Substitutions in a nanobody against a Thermogemmatispora oxidoreductase molybdopterin-binding domain-containing protein

Target sequence: MQQKKEAPQQLSTLPSHPLGDAAEEIKRKLRICGCVAHTLELEVADLAHLPRQTWQAPFSCEEGWTVPALTWEGWRLCSLLDLARPLPTARAVAVCSGGYTVWLTLEEAGQALLCDRLNSAPLSREHGAPWRLLVPGGKCYTSVKWVDTLLISETVGVSTAEEIARQRLEAR

Starting nanobody, numbered sequentially along the chain: DVQLQESGGGLVQAGGSLRLSCAASGSISRFYMLGWWRQAPGKEREFVARILLLDDVSLADSVKGRFTISIDSAENTLALQMNRLKPEDTAVYYCFAILTPNYWGQGTQVTVSS

A model of the two together, with the target as the first chain:
């Protein structure tokens, strides 16, 4: 789904397309939890009051695609994590959309953004609204769409996104 | 190390029900996230259901209304109740947990005959 390939859907993925929509709440809530002093549940309005960050760069995929420079706007991931006051033993975060996860070390999280705008417009649902993870220099599958949870942990886990990407390569 | 053991799979007619269980070493309540994924032959492993922090449930759209995920306190297990099964639900079902790191069970086969 949010795995590159614009619409390689087929099918596949998930969860997401037509069905979902649910439009239910999720679309509007972000939970920050785990190895933290304060478990938080934030809504879109709660994020609107936080300092913004903009990042610009060409979006390139290892498969040879390059999209012209994109302008992403949102929040530094580490600033969101800090609201929950990670415990001294915290080392990593799982960025989740339902069961789909990408693990980052806290150092990597310091370079990442949680975005809600692209090219000066609100992010569309198809591009991951309300929130999409941007990891500079990361592989395509690390840009998690429809983020609903930031789970802070003492150790780095294995990303389910990476497992799915490997299975897809092997299955073809 | 954490060990996860699934049970309850088998053969069932379409329209029928099965209940899967997953036992973990130690208390099931220690995990941040528990859930189920499934994989049919030739397809990618796909999300089925999860519980976050023991109370926040998310289900894949394809199983909403038919499957229920829960913690069975008496048995100290994660459960997946699967009702109104369809041939498309045929897959190996895997238990999944996040504590540190992620853990997967060995899988249990569910076959739904038409």
């Amino acid at each position: 789904m949010q795995q590159k390939k614009e619409a390689p859907q087929q099918l596949s993925t998930l969860p997401s397309h037509p069905l979902g929509d649910a439009a239910e709440e999720i679309k509007r809530k972000l939970r920050i939890c785990g190895c933290v002093a304060h478990t938080l549940e934030l809504e879109v309005a709660d994020l609107a009051h936080l300092p913004r960050q903009t990042w610009q760069a060409p979006f390139s995929c290892e498969e040879g695609w390059t999209v012209p420079a994109l302008t992403w706007e949102g929040w530094r991931l580490c600033s969101l994590l800090d609201l929950a006051r990670p415990l001294p033993t915290a080392r990593a975060v799982a960025v989740c959309s339902g069961g789909y996860t990408v693990w980052l070390t806290l150092e990597e999280a310091g370079q990442a953004l949680l975005c809600d705008r692209l090219n000066s417009a609100p992010l569309s649902r198809e591009h991951g609204a309300p929130w999409r993870l941007l990891v500079p220099g990361g592989k395509c599958y690390t840009s998690v769409k429809w983020v609903d949870t930031l789970l802070i942990s003492e150790t780095v886990g294995v990303s389910t996104a990476e497992e799915i990407a490997r299975q897809r390569l092997e299955a073809r | 190390d954490v060990q996860l053991q699934e049970s309850g799979g088998g053969l069932v007619q379409a329209g029928g029900s099965l209940r899967l269980s997953c036992a973990a070493s130690g208390s099931i309540s220690r995990f941040y996230m528990l859930g189920w994924w499934r994989q049919a032959p030739g397809k990618e492993r796909e999300f089925v259901a999860r519980i976050l922090l023991l109370d926040d449930v998310s289900l894949a759209d394809s199983v909403k209304g038919r499957f229920t995920i829960s913690i069975d306190s008496a048995e100290n297990t994660l459960a997946l109740q699967m009702n109104r099964l369809k041939p498309e639900d045929t897959a190996v079902y895997y238990c999944f947990a996040i504590l540190t790191p992620n853990y997967w069970g060995q899988g249990t086969q569910v076959t739904v005959s038409s």

Every complex described here is a model, and every binding outcome is a prediction rather than a measurement.

1. The mutant with Tyr32Phe in CDR1 and Asn102His in CDR3 scores below the parent, which is the starting nanobody. It gives up a hydroxyl and trades a small amide for an imidazole ring. Neither it nor the parent is placed reliably on the target, so contacts cannot explain the difference.

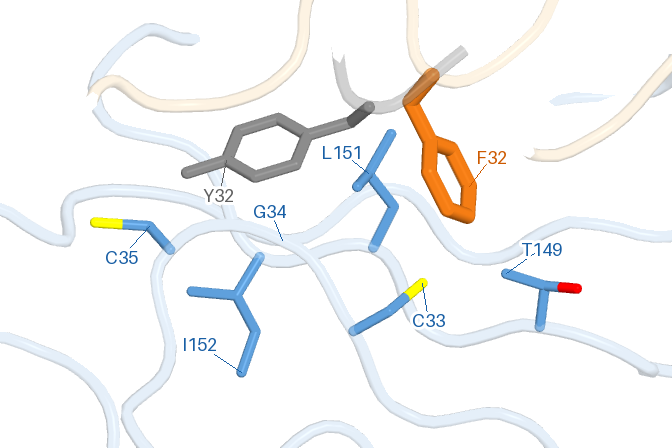
Binder Tyr32Phe is shown near target Cys33, Gly34 and Leu151, with the old side chain gray, the new one orange and target residues blue. Only one of the repeated predictions is pictured each time, with dashes for its possible hydrogen bonds; the text follows the consensus of the predictions, so the two can differ.

2. With Pro101Lys and Asn102Thr, both in CDR3, predicted binding is weaker. Lysine releases proline's constraint on the backbone and adds a positive charge, while threonine brings a branched side chain next to it. The binding mode remains uncertain, and the two effects cannot be separated.

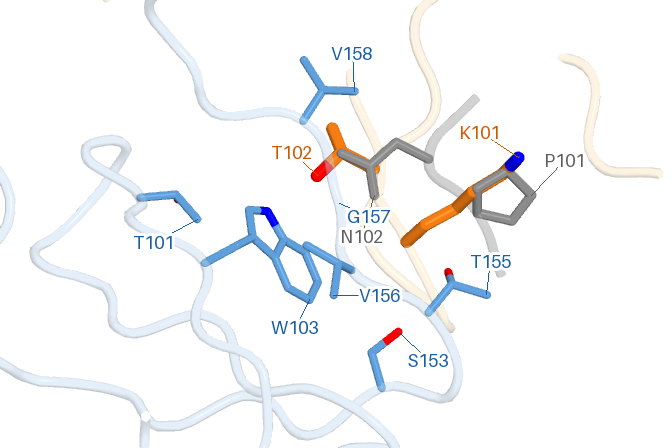
Binder Pro101Lys and Asn102Thr are shown with target Trp103, Ser153 and Thr155 to Val158.

3. Thr100Tyr ranks lower than the parent. It puts a large aromatic ring in place of a small polar side chain in CDR3, but the models establish no partner for either residue.

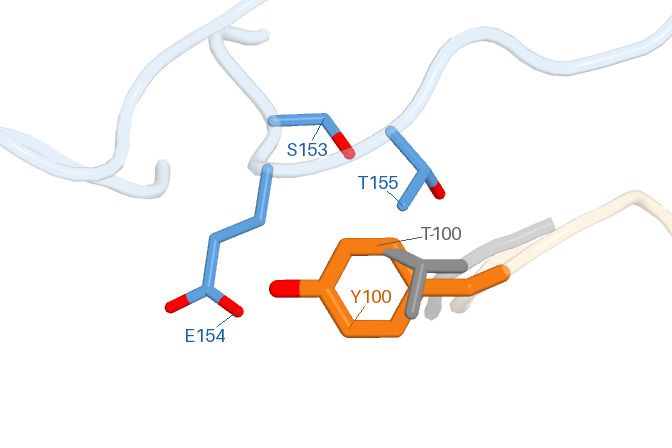
Binder Thr100Tyr is shown beside target Ser153, Glu154 and Thr155.

4. Leu52Ile in CDR2, together with Ile98Asp in CDR3, underperforms in silico. The first substitution only moves a branch point, whereas the second turns a hydrophobic side chain into a charged one. With the complex unresolved, neither can be singled out.

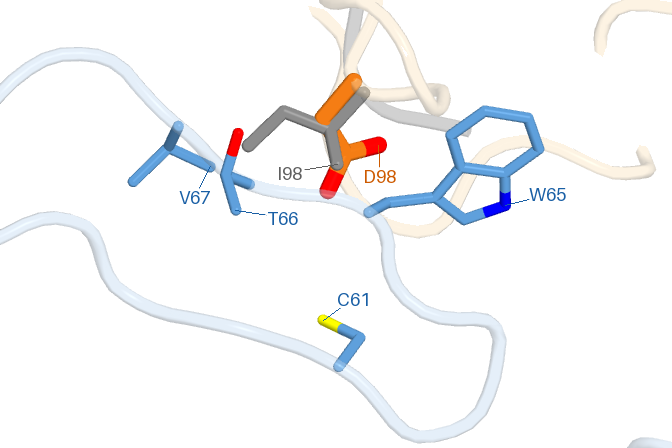
Binder Ile98Asp is shown near target Trp65, Thr66 and Val67, with the parent laid onto the mutant's pose.

5. Predicted affinity is lower for Arg50Tyr. CDR2 loses a positive charge and a versatile hydrogen-bond donor, although no dependable contact shows what that costs.

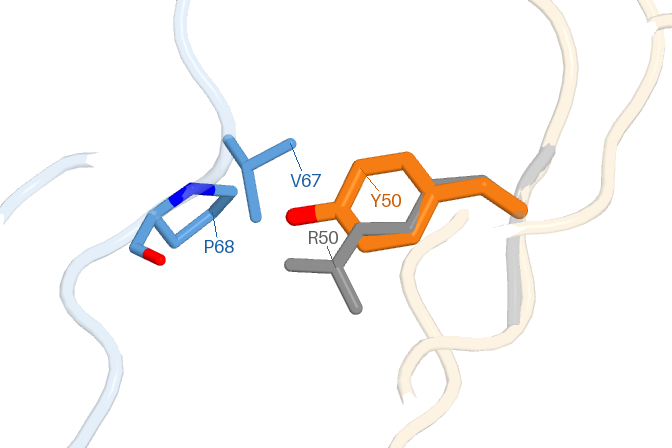
Binder Arg50Tyr is shown near target Val67 and Pro68, with the parent laid onto the mutant's pose.

6. Leu53Phe scores below the parent. This CDR2 position stays hydrophobic but becomes bulkier and flatter, and the nanobody still finds no well-defined place on the target.

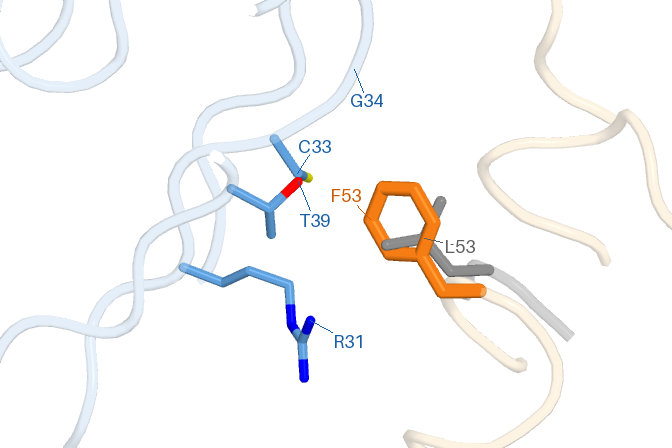
Binder Leu53Phe is shown with target Arg31, Cys33, Gly34 and Thr39.

7. Asp56Gln gives weaker predicted binding. Glutamine keeps this part of CDR2 polar while removing a negative charge, but the models are too uncertain to tie the result to a particular interaction.

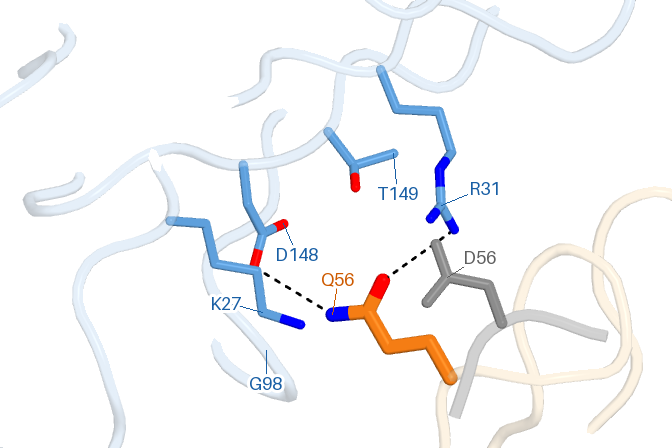
Binder Asp56Gln is shown with target Lys27, Arg31, Asp148 and Thr149.

8. The mutant combining Asp55Trp in CDR2 with Ile98Val in CDR3 ranks lower. A large indole replaces a carboxylate in one loop, and a hydrophobic side chain is shortened in the other. No trustworthy interface emerges to say which matters.

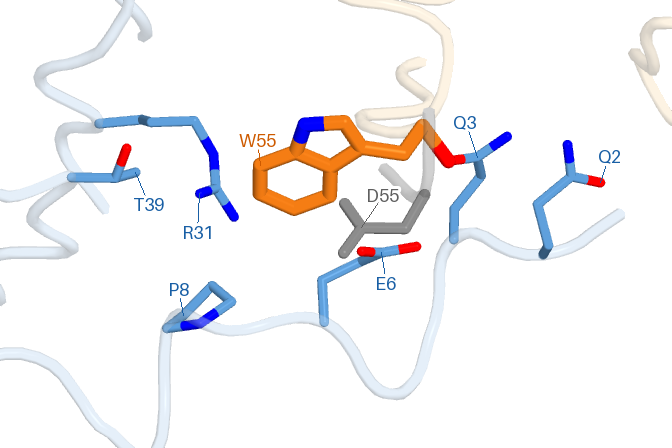
Binder Asp55Trp is shown near target Glu6, Pro8, Arg31 and Thr39.

9. For Leu52His in CDR2 with Thr100Arg in CDR3, predicted affinity is lower. The pair adds a polar ring and a long cationic side chain, and the nanobody's orientation on the target stays unsettled.

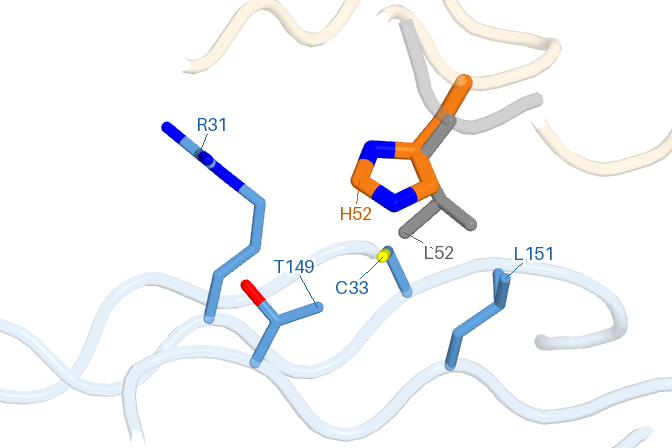
Binder Leu52His is shown with target Arg31, Cys33, Thr149 and Leu151, with the parent laid onto the mutant's pose.

10. Asp55Tyr underperforms the parent in silico. As in mutant 8, an aromatic ring displaces this CDR2 carboxylate, this time with no other change. Losing the charge or adding the bulk could be responsible, and there are no firm contacts to decide between them.

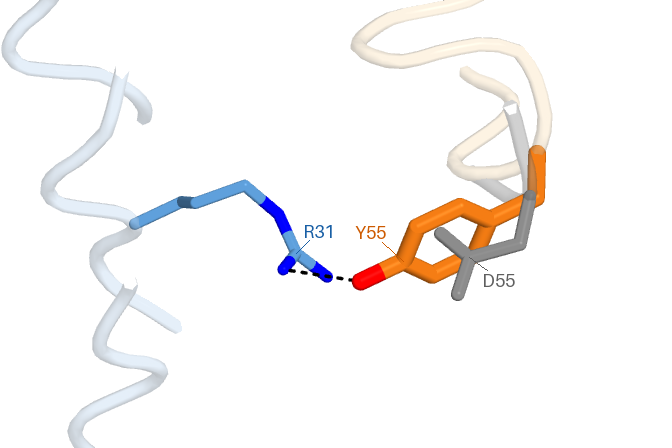
Binder Asp55Tyr is shown beside target Arg31.

11. Ile98Asp on its own scores below the parent. The binding mode is again undefined, but this isolates one substitution from mutant 4 and suggests that a short, charged side chain suits this CDR3 position less well than a hydrophobic one.

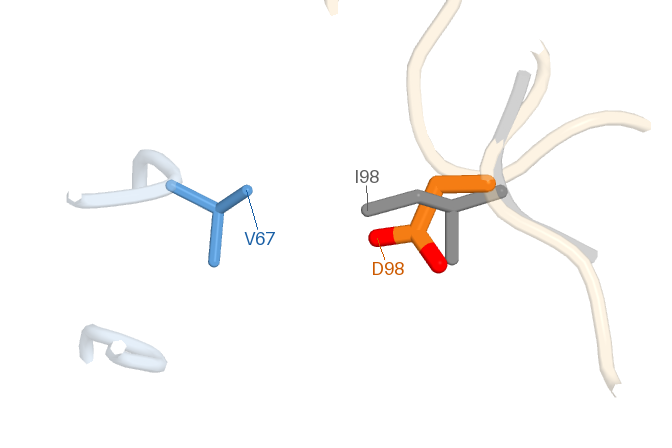
Binder Ile98Asp is shown near target Val67, with the parent laid onto the mutant's pose.

12. With Leu99Arg and Pro101Thr in CDR3, predicted binding is much stronger. Where the parent has no reliable placement, this mutant has a defined interface. Binder Arg99 forms a hydrogen bond through its backbone to target Ser153, and binder Thr101 lightly brushes target Trp103, Ser153 and the loop from Thr155 to Gly157. Because the arginine's bond uses the main chain, the gain may owe more to loop shape than to charge. Removing proline could help the loop adapt, although mutant 2 also removes it, with different accompanying changes, and fares worse. Neither substitution is tested alone, so the credit goes to the pair. This mutant becomes the parent.

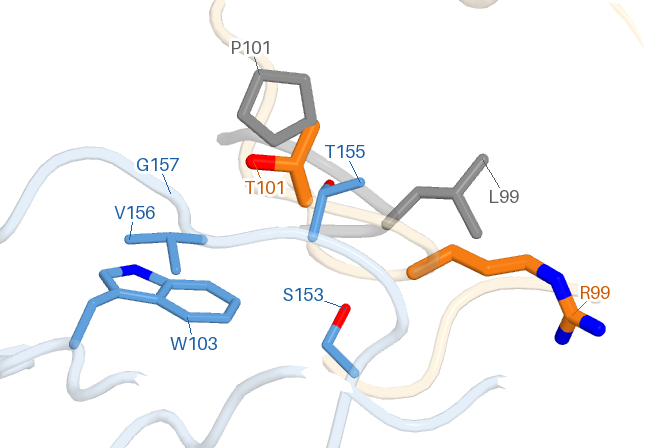
Binder Leu99Arg and Pro101Thr are shown with target Trp103, Ser153 and Thr155 to Gly157.

13. Ile28Leu in CDR1 ranks lower than the new parent. Neither side chain makes a persistent contact with the target, yet the interface changes elsewhere. Binder Met33 loses its packing against target Leu151, and the backbone of binder Thr100 loses its hydrogen bonds to target Ser153 and the Thr155 main chain. A new hydrogen bond from binder Trp104 to target Glu163 apparently does not compensate. The effect is presumably indirect, perhaps through the way isoleucine supports CDR1.

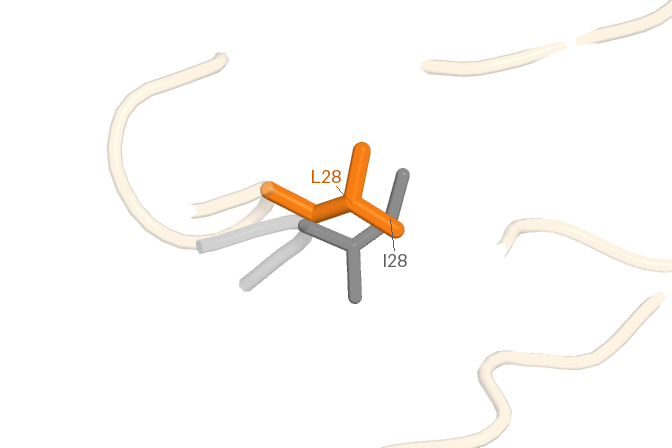
Binder Ile28Leu is shown, with no target residue close enough to be drawn.

14. Asn102Gln in CDR3 has lower predicted affinity. The parent's asparagine rests against target Trp103 and Gly157 and forms a hydrogen bond to the backbone of target Val158. Glutamine only grazes these residues, and the bond disappears. Since both side chains end in an amide, the likely problem is reach, with the extra methylene carrying the amide out of position.

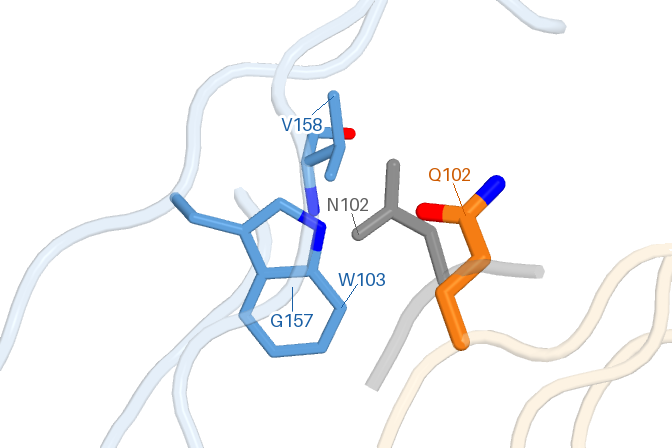
Binder Asn102Gln is shown with target Trp103, Gly157 and Val158.

15. Ile98Met in CDR3 outperforms the parent in silico by a wide margin. Isoleucine lies against target Trp103 and Leu151, whereas methionine lies against target Thr101 and Trp103, and the nanobody shifts on the surface. Binder Tyr32 leaves target Gly34 and gains a hydrogen bond to target Ser153. Binder Met33 moves from target Leu151 to Gly99, binder Leu53 takes up contact with target Leu151, and binder Leu52 parts from target Arg31. Methionine is still hydrophobic, unlike the aspartate of mutant 11, but it is longer and more flexible than isoleucine. That plausibly lets it settle against the indole ring while the neighboring loops find a better fit. This mutant becomes the parent.

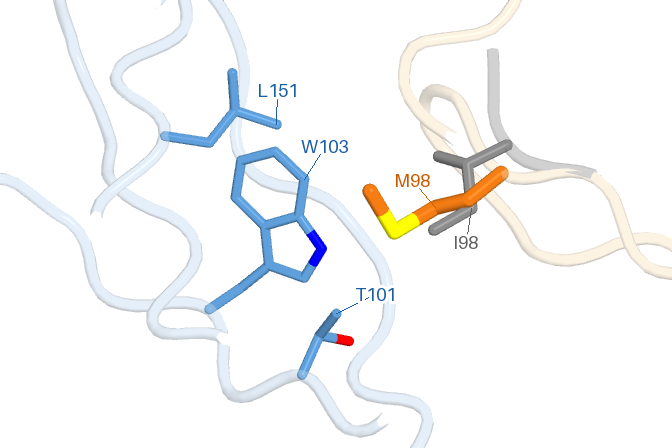
Binder Ile98Met is shown with target Thr101, Trp103 and Leu151, with the parent laid onto the mutant's pose.

16. Leu52Phe in CDR2 with Thr100Asp in CDR3 scores far below the parent. In the parent, binder Leu52 sits against target Thr149, and binder Thr100 forms a main-chain hydrogen bond with the backbone of target Val158. The mutant no longer has a dependable binding mode. Phenylalanine may crowd the space beside Thr149. Aspartate could in principle keep a backbone bond, but its charge or conformational preferences may disturb the loop. Either substitution, or both, could be responsible.

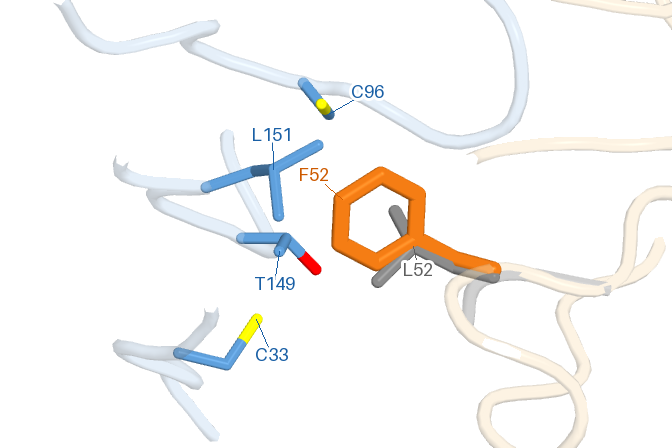
Binder Leu52Phe is shown with target Cys33, Cys96, Thr149 and Leu151, with the mutant laid onto the parent's pose.

The best design is mutant 15, which carries Ile98Met, Leu99Arg and Pro101Thr. Its predicted binding is much stronger than that of the starting nanobody, and its interface is modeled with confidence.

Final sequence: DVQLQESGGGLVQAGGSLRLSCAASGSISRFYMLGWWRQAPGKEREFVARILLLDDVSLADSVKGRFTISIDSAENTLALQMNRLKPEDTAVYYCFAMRTTNYWGQGTQVTVSS

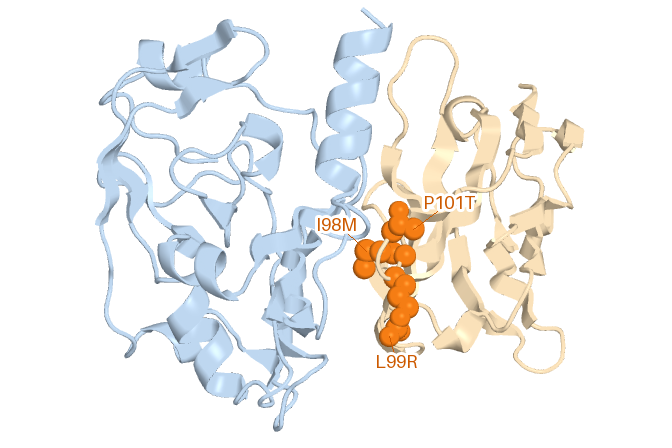
The whole final complex is shown with the target pale blue, the binder pale orange and the side chains that differ from the start as orange spheres.

The predictions favor a binder that covers the target's strand surface around Trp103 and Leu151 with hydrophobic side chains. Flexible methionine is the best residue tried at binder position 98. Around it, binder Tyr32 contacts target Trp103 and Leu151 and hydrogen-bonds to Ser153, binder Leu53 meets target Cys33 and Leu151, and binder Leu52 meets target Thr149.

Along the target loop containing Val158, the models favor backbone pairing through binder Thr100 and a short amide at binder position 102, where asparagine bonds to the Val158 backbone and to target Glu163. Binder Arg99 and Thr101 are worth keeping together, although neither is a prominent contact in the final model.

The modeled interface also relies on complementary charges. Binder Asp55 and Asp56 form salt bridges with target Arg31, and binder Arg50 pairs with target Asp148 while hydrogen-bonding to Thr149 and the Gly98 backbone. This fits the poorer results on replacing them, though those mutants come from a parent with no settled binding mode.

The framework contributes too, in positions that no mutant tests. Binder Trp37 and Phe47 lay aromatic rings over target Gly99 and Tyr100, and binder Asp61 pairs with target Arg125. On the target helix, Glu163, Gln167 and Arg168 are met by binder Trp104, Gln39 and Glu44, respectively.

In the binder, the predictions argue against aspartate at 98, a longer amide at 102, loss of the CDR2 charges, and Leu52Phe combined with Thr100Asp. They also favor keeping Ile28, where even a conservative change away from the target disturbs the modeled interface.